Reshaping a nanobody against an ArsR family regulator

A lone arginine stands out among the alanines, histidines and other residues of a mostly helical site on this target, a DNA-binding transcriptional regulator of the ArsR family from Alphaproteobacteria.

Target sequence: MDKNTALLALAALGQDTRLEVFRLLVRAGADGVPAGEIASRLDTVQNTMSAHLKVLDHAGLVRAERDGRTIRYVADMTGFRDLLAYLMEDCCNGAPELCRPVIQAVTCEC

Starting nanobody (VHH): QLQLVESGGGLVQAGGSLRLSCTASGFSEFMGWFRQGPGKEREFVASIFWDGSLTYYADSVKGRFTISRDNAKNTLYLQMNSLKSEDTAVYYCATMTDLNGDLMDPSGYDYWGKGTRVTVSS

Computed backbone of the complex, before any changes:
């Protein structure tokens, strides 16, 4: 991941509704959520939610998955991993005591 | 404070063309054009997202108007072709800050320019 791609991802997450969308999709896991349900749960007009999802998709943070005739959105955990790796690059290179608490904080019981 | 300044309005004959510009004082993710004709409420014309990938048009202007933006100049454009007398209005540039409201309704927008007048003579 380069700096411009990281800036795009940070800009995509740096908006109130898009941050809530991403967190909602992370919690939904591999099953994902249809766009209309995302809009309903976040009290956002459908055309505006579609725009938010496109911004997140372009940033590599979500993707649409086809489930028959239904399109469901999932968090793109590869894109999110790559962003975290960019931000943490060289962190442990000289200060493992700084990096260890961050790594422990983001580890989940999956 | 985000400031929006429209320009390019004027008098034009029916069937003619005009290009409106709106310069913003800062970045805005979602910008749109609205218009208000004599004795009418402000109505949606067109809108565009920051990367140009999403555009929306009122049915009355589809195929005649084209919205675009130049992010390097923080400038929004509206190319108006095949103008009709019913296109006579004050045209407003607007932005939506919260990005939760209806993209096609004035109530969703919270920063507005002062407008530029377009008069289409027949």
């Amino acid at each position: 991941m380069d700096k411009n791609t990281a800036l795009l991802a940070l800009a995509a997450l740096g908006q109130d509704t898009r941050l809530e969308v991403f967190r909602l999709l992370v919690r939904a896991g591999a099953d994902g959520v249809p766009a209309g349900e995302i809009a309903s749960r976040l009290d956002t007009v459908q055309n505006t939610m579609s725009a938010h999802l496109k911004v997140l998709d372009h940033a590599g943070l979500v993707r649409a998955e086809r489930d028959g005739r239904t399109i469901r959105y999932v968090a793109d955990m590869t894109g999110f991993r790559d962003l975290l790796a960019y931000l943490m690059e060289d962190c442990c290179n000289g200060a493992p005591e700084l990096c260890r608490p961050v790594i422990q904080a983001v580890t989940c019981e999956c | 404070q985000l400031q929006l300044v429209e320009s390019g309005g004027g008098l034009v004959q029916a069937g003619g063309s005009l290009r409106l510009s709106c310069t913003a004082s800062g970045f805005s993710e979602f910008m749109g054009w609205f218009r208000q004709g004599p004795g009418k409420e402000r109505e949606f014309v067109a809108s565009i997202f920051w990367d140009g990938s999403l555009t929306y048009y009122a049915d009355s202007v589809k195929g005649r108007f084209t919205i675009s933006r130049d992010n390097a100049k923080n400038t929004l454009y509206l190319q108006m072709n095949s103008l009709k007398s019913e296109d006579t209005a004050v045209y407003y540039c607007a932005t939506m800050t919260d990005l939760n409201g209806d993209l096609m309704d004035p109530s969703g927008y919270d920063y507005w320019g002062k407008g530029t007048r377009v008069t289409v003579s027949s």

All structures and effects on binding here are computed by a model, and none is measured. Residues are numbered sequentially along each chain, not by an antibody scheme.

That arginine, R18, forms a salt bridge with binder E29. Binder F49 and L54 rest on the target helix bearing A51, K54 and V55, while the binder loop from L99 to L103 meets target residues including Q15, N47, T48 and H52. Each trial makes replacements in the best design so far, called the incumbent, and is compared with it.

Problem 1. Binder L54 lies against target A51 and K54. What follows from L54I?

Solution. The variant ranks lower and cannot be placed on the target with confidence. Isoleucine has the same size as leucine but branches nearer the backbone, so shape may matter here.

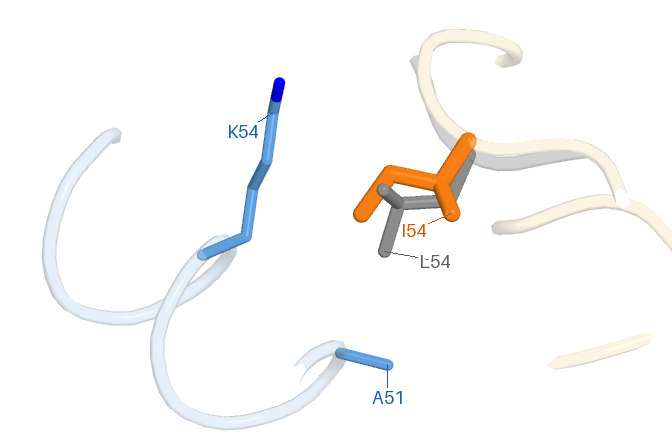
L54I laid onto the incumbent's pose, with the old side chain gray, the new one orange, and target A51 and K54 blue. Each close-up shows one of several predicted models, with close polar atoms joined by dashes; only those that persist from model to model count as bonds in the text.

Problem 2. Binder E29 pairs with target R18, D51 grazes target H58, and L103 touches target N47 and T48, with a backbone hydrogen bond to N47. How do E29D, D51V and L103F fare together?

Solution. They bring a predicted loss, with no reliable pose. A shorter acid might miss the arginine, or a rigid ring might crowd the loop, but no single replacement can be blamed.

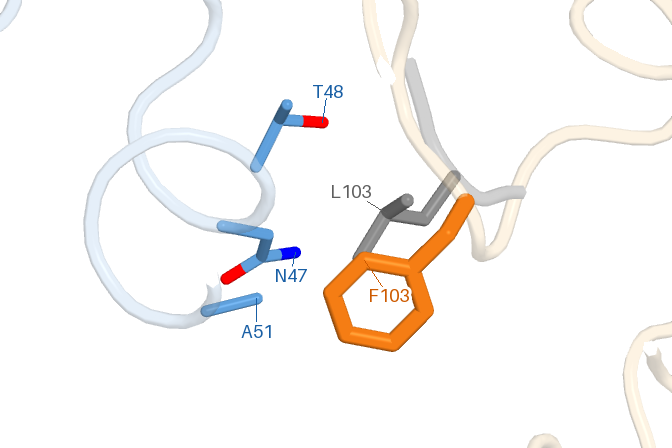
L103F beside target N47, T48 and A51.

Problem 3. Binder S53 has no steady contact with the target. Does S53D make a difference?

Solution. It is computed to be unfavorable, and the binder's placement becomes uncertain. Contacts do not explain this; the added charge might disturb the binder's own loop in this setting.

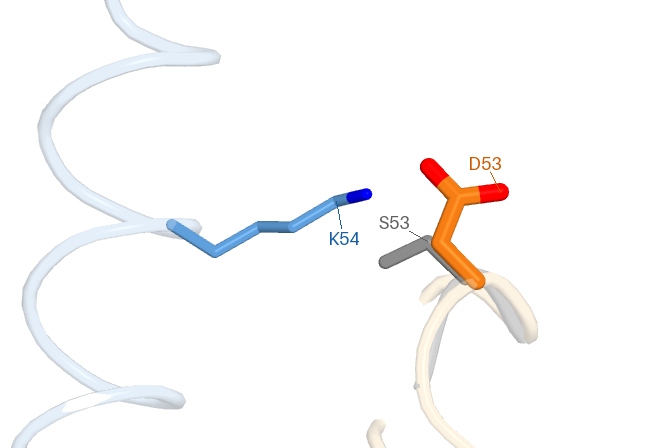
S53D laid onto the incumbent's pose, with target K54.

Problem 4. Binder W50 skims target V55, and Y56 skims target N47 and A51. Binder D102 rests on target V45 and hydrogen-bonds to N47. What comes of W50M, Y56Q and D102T?

Solution. The combination comes out behind in the prediction, without a dependable pose. It removes aromatic bulk and a hydrogen-bonding acid at once, and either could be responsible.

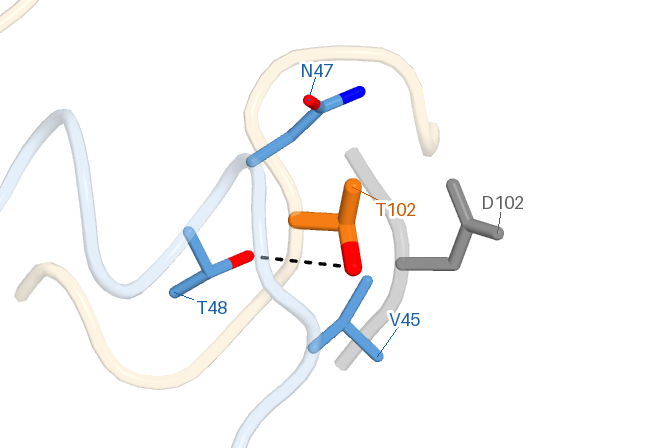
D102T beside target V45, N47 and T48.

Problem 5. Binder D98 only just reaches target Q15 and T17. Where does D98H rank?

Solution. It ranks below the incumbent. An imidazole ring may suit this loop less than a small acid, though the modelled complex is too uncertain to show why.

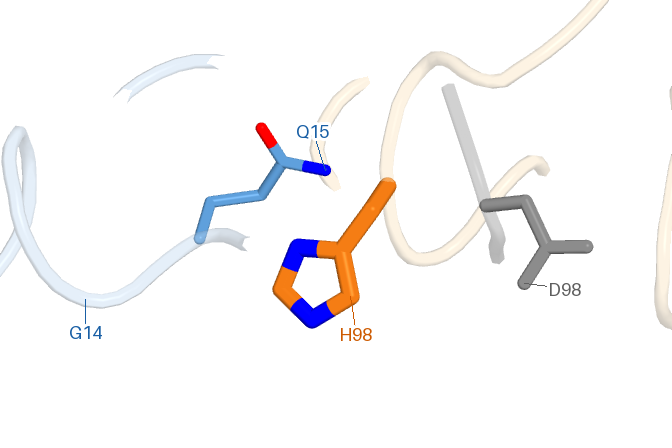
D98H laid onto the incumbent's pose, near target G14 and Q15.

Problem 6. Binder L103 leans on target N47 and T48 and makes a backbone hydrogen bond to N47. What does L103T do?

Solution. The predicted loss is large, and no trustworthy pose emerges. Threonine is shorter and more polar, so it probably cannot supply leucine's nonpolar cover, even though the target residues here are themselves polar.

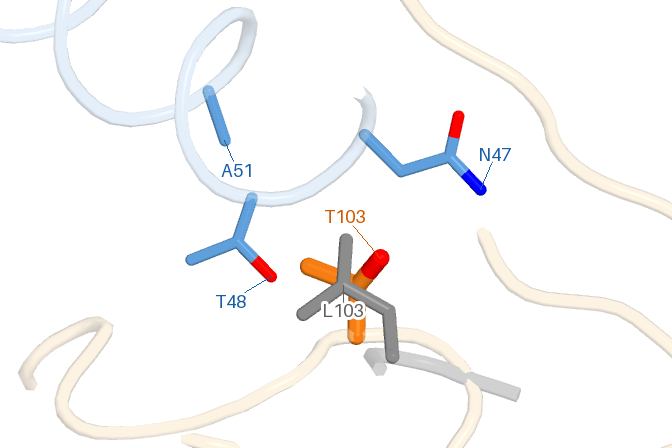
L103T beside target N47, T48 and A51.

Problem 7. Binder W50 and D51 brush target V55 and H58, respectively, while S53 has no lasting contact. What happens with W50V, D51V and S53D?

Solution. This variant ranks higher and becomes the incumbent. The pose shifts: binder V51 meets target L7, L8 and A11, D53 hydrogen-bonds to target H58, and V50 has no steady partner. Binder F30 gains target V55, and F49 gains target L8 and A11. Meanwhile binder L54, L99 and N100 let go of target A51, Q15 and T17, respectively.

Trading an acid for valine plausibly lets the binder settle on a nonpolar patch. Yet S53D loses alone and D51V belongs to a losing set in trial 2, so the credit goes to the combination.

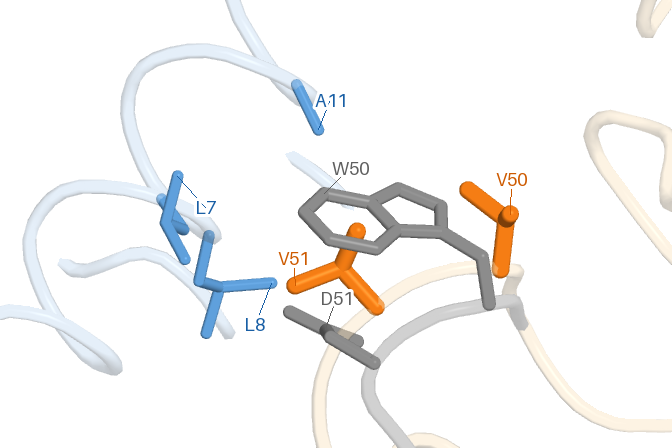
D51V and W50V near target L7, L8 and A11, with the old binder laid onto the new pose.

Problem 8. Binder Y56 now sits against target K54. How does Y56W compare?

Solution. It gives a predicted gain and is carried forward. W56 covers target A51 as well as K54, although binder F49 loses target A11. The broader indole probably spans the alanine's methyl group and the lysine's hydrocarbon stem better.

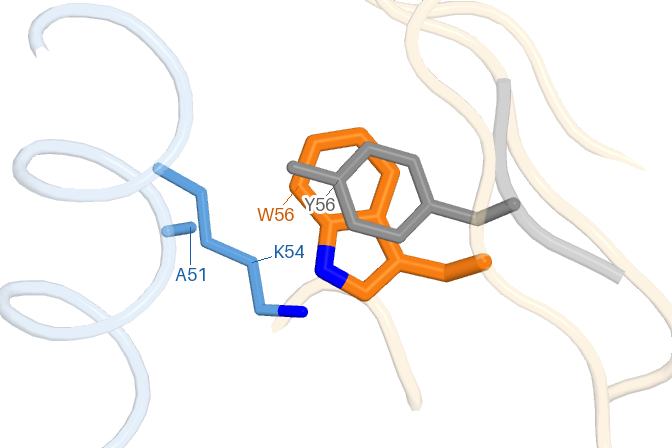
Y56W beside target A51 and K54.

Problem 9. Binder F49 rests on target V55. What is the effect of F49M?

Solution. Methionine comes out behind in the prediction. It still touches V55, and binder T55 gains a backbone hydrogen bond to target K54, so the contacts alone give no reason. A flexible chain may fill this space less well than a flat ring.

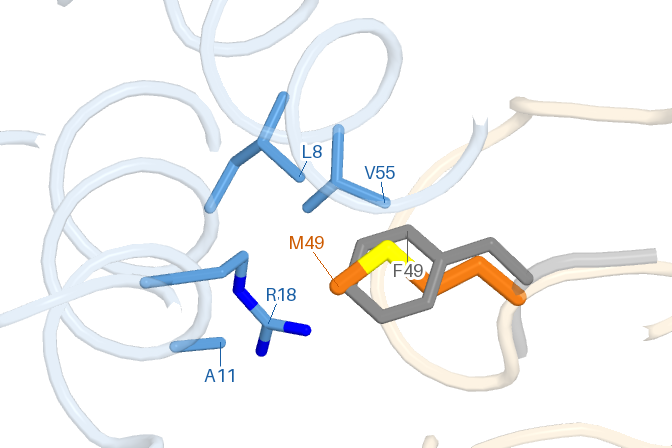
F49M with target L8, A11, R18 and V55.

Problem 10. In the incumbent, binder L103 touches target A51. How does L103D fare?

Solution. It ranks far lower, and the model cannot settle on a placement. A carboxylate beside a methyl group would shed water without gaining a partner. Together with L103T, this suggests that the position needs a nonpolar side chain.

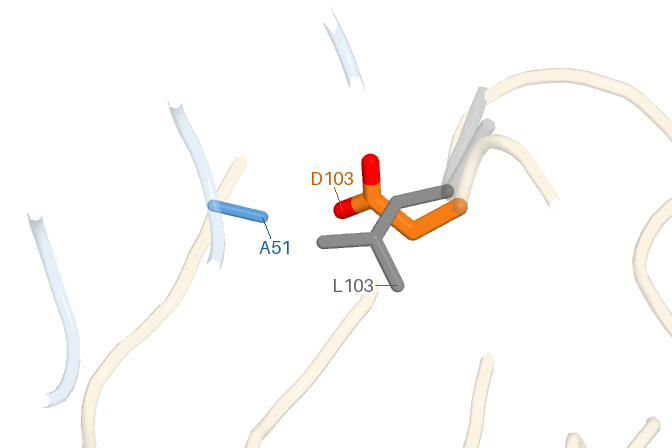
L103D laid onto the incumbent's pose, beside target A51.

Problem 11. Binder L54 nestles among target K54, V55 and H58. What does L54Y change?

Solution. The replacement is computed to be unfavorable. Tyrosine keeps only target K54, and binder V51 loses target A11. The long ring seems unable to sit where leucine does, which agrees with the sensitivity to shape suggested by L54I.

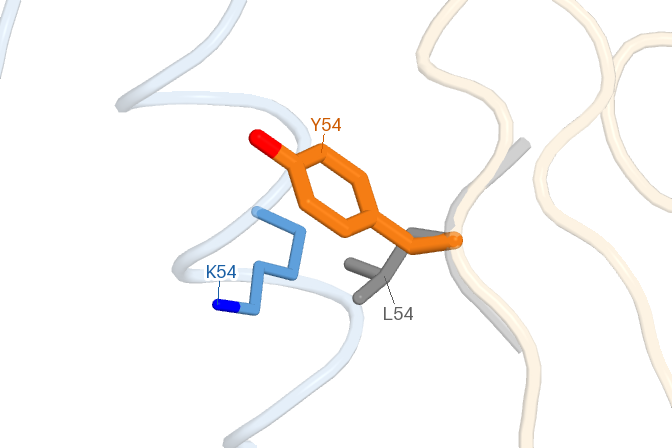
L54Y beside target K54, with the old binder laid onto the new pose.

Problem 12. Binder G101 makes a backbone hydrogen bond to target T48. What results from G101I?

Solution. A large predicted loss results. That bond survives, and binder D102 even adds a backbone bond to T48, so the contacts do not account for it. The loop may need a conformation that comes easily to glycine but strains a branched residue.

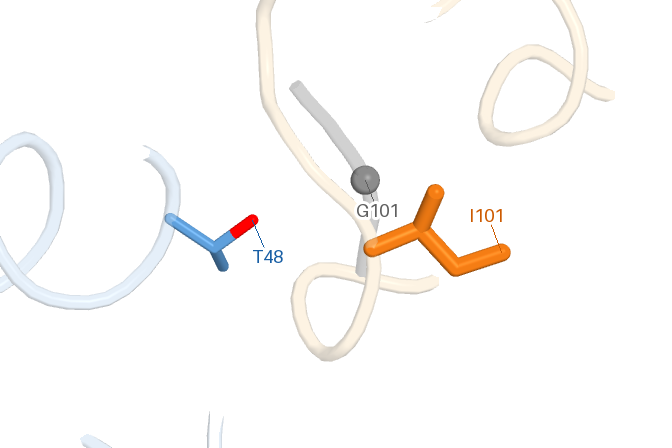
G101I beside target T48.

Problem 13. Binder F49 still lies on target V55. Where does F49W stand?

Solution. It comes out ahead in the prediction and becomes the incumbent. W49 keeps V55 and also reaches target L8, A11, A12 and H58. The larger ring system appears to bridge two helices more fully than phenylalanine or methionine can.

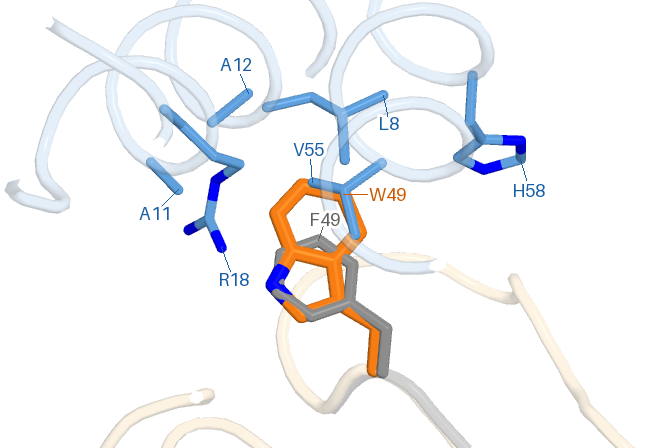
F49W with target L8, A11, A12, R18, V55 and H58.

Problem 14. Binder W49 spans target L8, A11, A12, V55 and H58, while L54 touches target K54, V55 and H58. Binder D53 by now has no steady contact. What do W49L, D53Y and L54Y do together?

Solution. They are computed to be strongly unfavorable. In a shifted pose, L49 retains only target V55, Y54 retains only target K54, and Y53 finds no regular partner. Binder V51 trades target A11 for H58, L99 leaves target T48, D102 gains target V45, and D98's bond to target Q15 becomes a backbone one. Thinner packing at binder positions 49 and 54 would fit trials 11 and 13, but the shares cannot be separated.

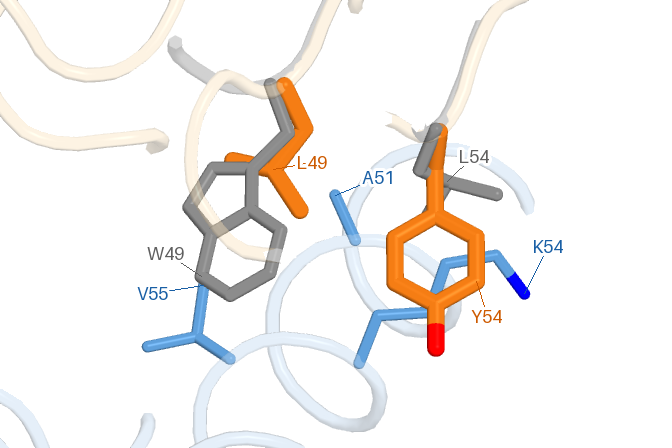
W49L and L54Y near target A51, K54 and V55, with the old binder laid onto the new pose.

Problem 15. Binder W56 covers target A51 and K54. With W49 present, what does the reversal W56Y do?

Solution. The variant ranks far lower. Tyrosine touches both residues and adds a hydrogen bond to the backbone of A51, so the drop is not evident from the contacts. As in trial 8, the breadth of the aromatic surface may be what counts.

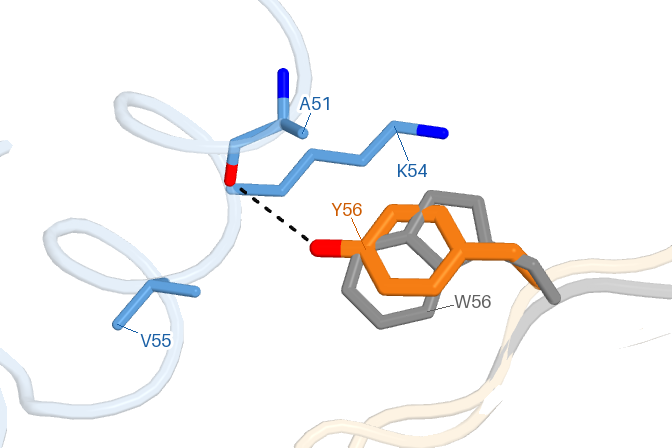
W56Y beside target A51, K54 and V55.

Problem 16. Binder L99 fits against target T48, A51 and H52, with a backbone hydrogen bond to H52. How does L99I compare?

Solution. The outcome is a predicted loss. Isoleucine keeps the bond and the packing at H52 but gives up T48 and A51, probably because its earlier branch puts less bulk at the tip.

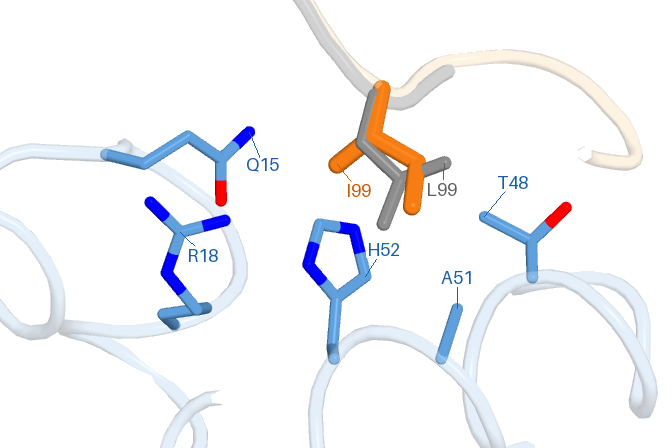
L99I with target Q15, R18, T48, A51 and H52.

Problem 17. Binder L99 has the same contacts with target T48, A51 and H52. What about L99F?

Solution. Phenylalanine ranks lower. It touches the same residues, but the backbone bond to H52 disappears, as does the bond from binder D98 to target Q15. The ring may push the loop out of line, whereas leucine allows both packing and hydrogen bonding.

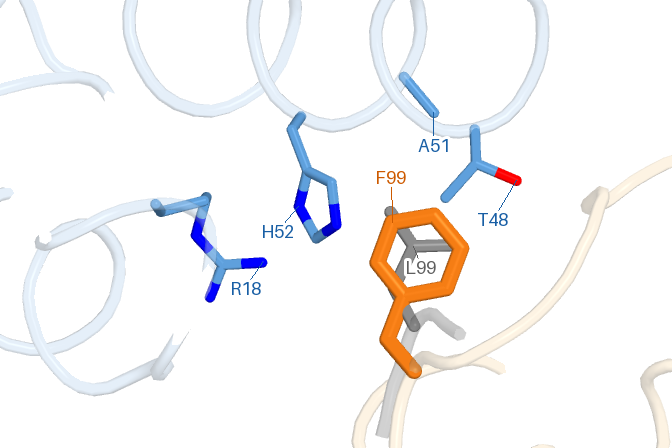
L99F with target R18, T48, A51 and H52.

The best design overall is the incumbent from trial 13, carrying F49W, W50V, D51V, S53D and Y56W. It ranks far higher than the start, and its predicted interface is moderately confident.

Final sequence: QLQLVESGGGLVQAGGSLRLSCTASGFSEFMGWFRQGPGKEREFVASIWVVGDLTWYADSVKGRFTISRDNAKNTLYLQMNSLKSEDTAVYYCATMTDLNGDLMDPSGYDYWGKGTRVTVSS

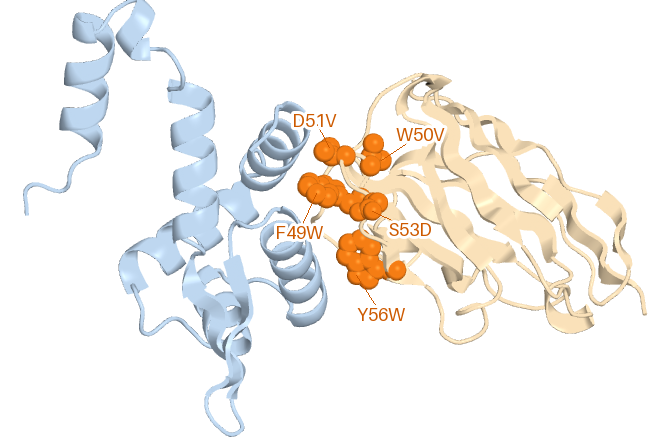
The whole final complex, with the target pale blue, the binder pale orange, and side chains that differ from the start as orange spheres.

The predictions favor broad aromatic cover of this target's helices. Tryptophan is preferred at binder position 49, where it links target L8, A11 and A12 to V55 and H58, and at position 56, over target A51 and K54. Binder V51 adds a small nonpolar contact with target A11, although it is supported only together with V50 and D53.

They also favor leucine at binder position 54, against target K54, V55 and H58; at 99, against target T48, A51 and H52; and at 103, against target A51. Glycine is favored at binder position 101, beside target T48. Binder acids E29, D98 and D102 supply polar links to target R18, Q15 and N47, respectively, though only D98 is tested alone.

The changes to avoid, on these predictions, are smaller side chains at binder positions 49 and 56, isoleucine or the rings tried at 54 and 99, bulk at 101, and short polar or charged residues at 103.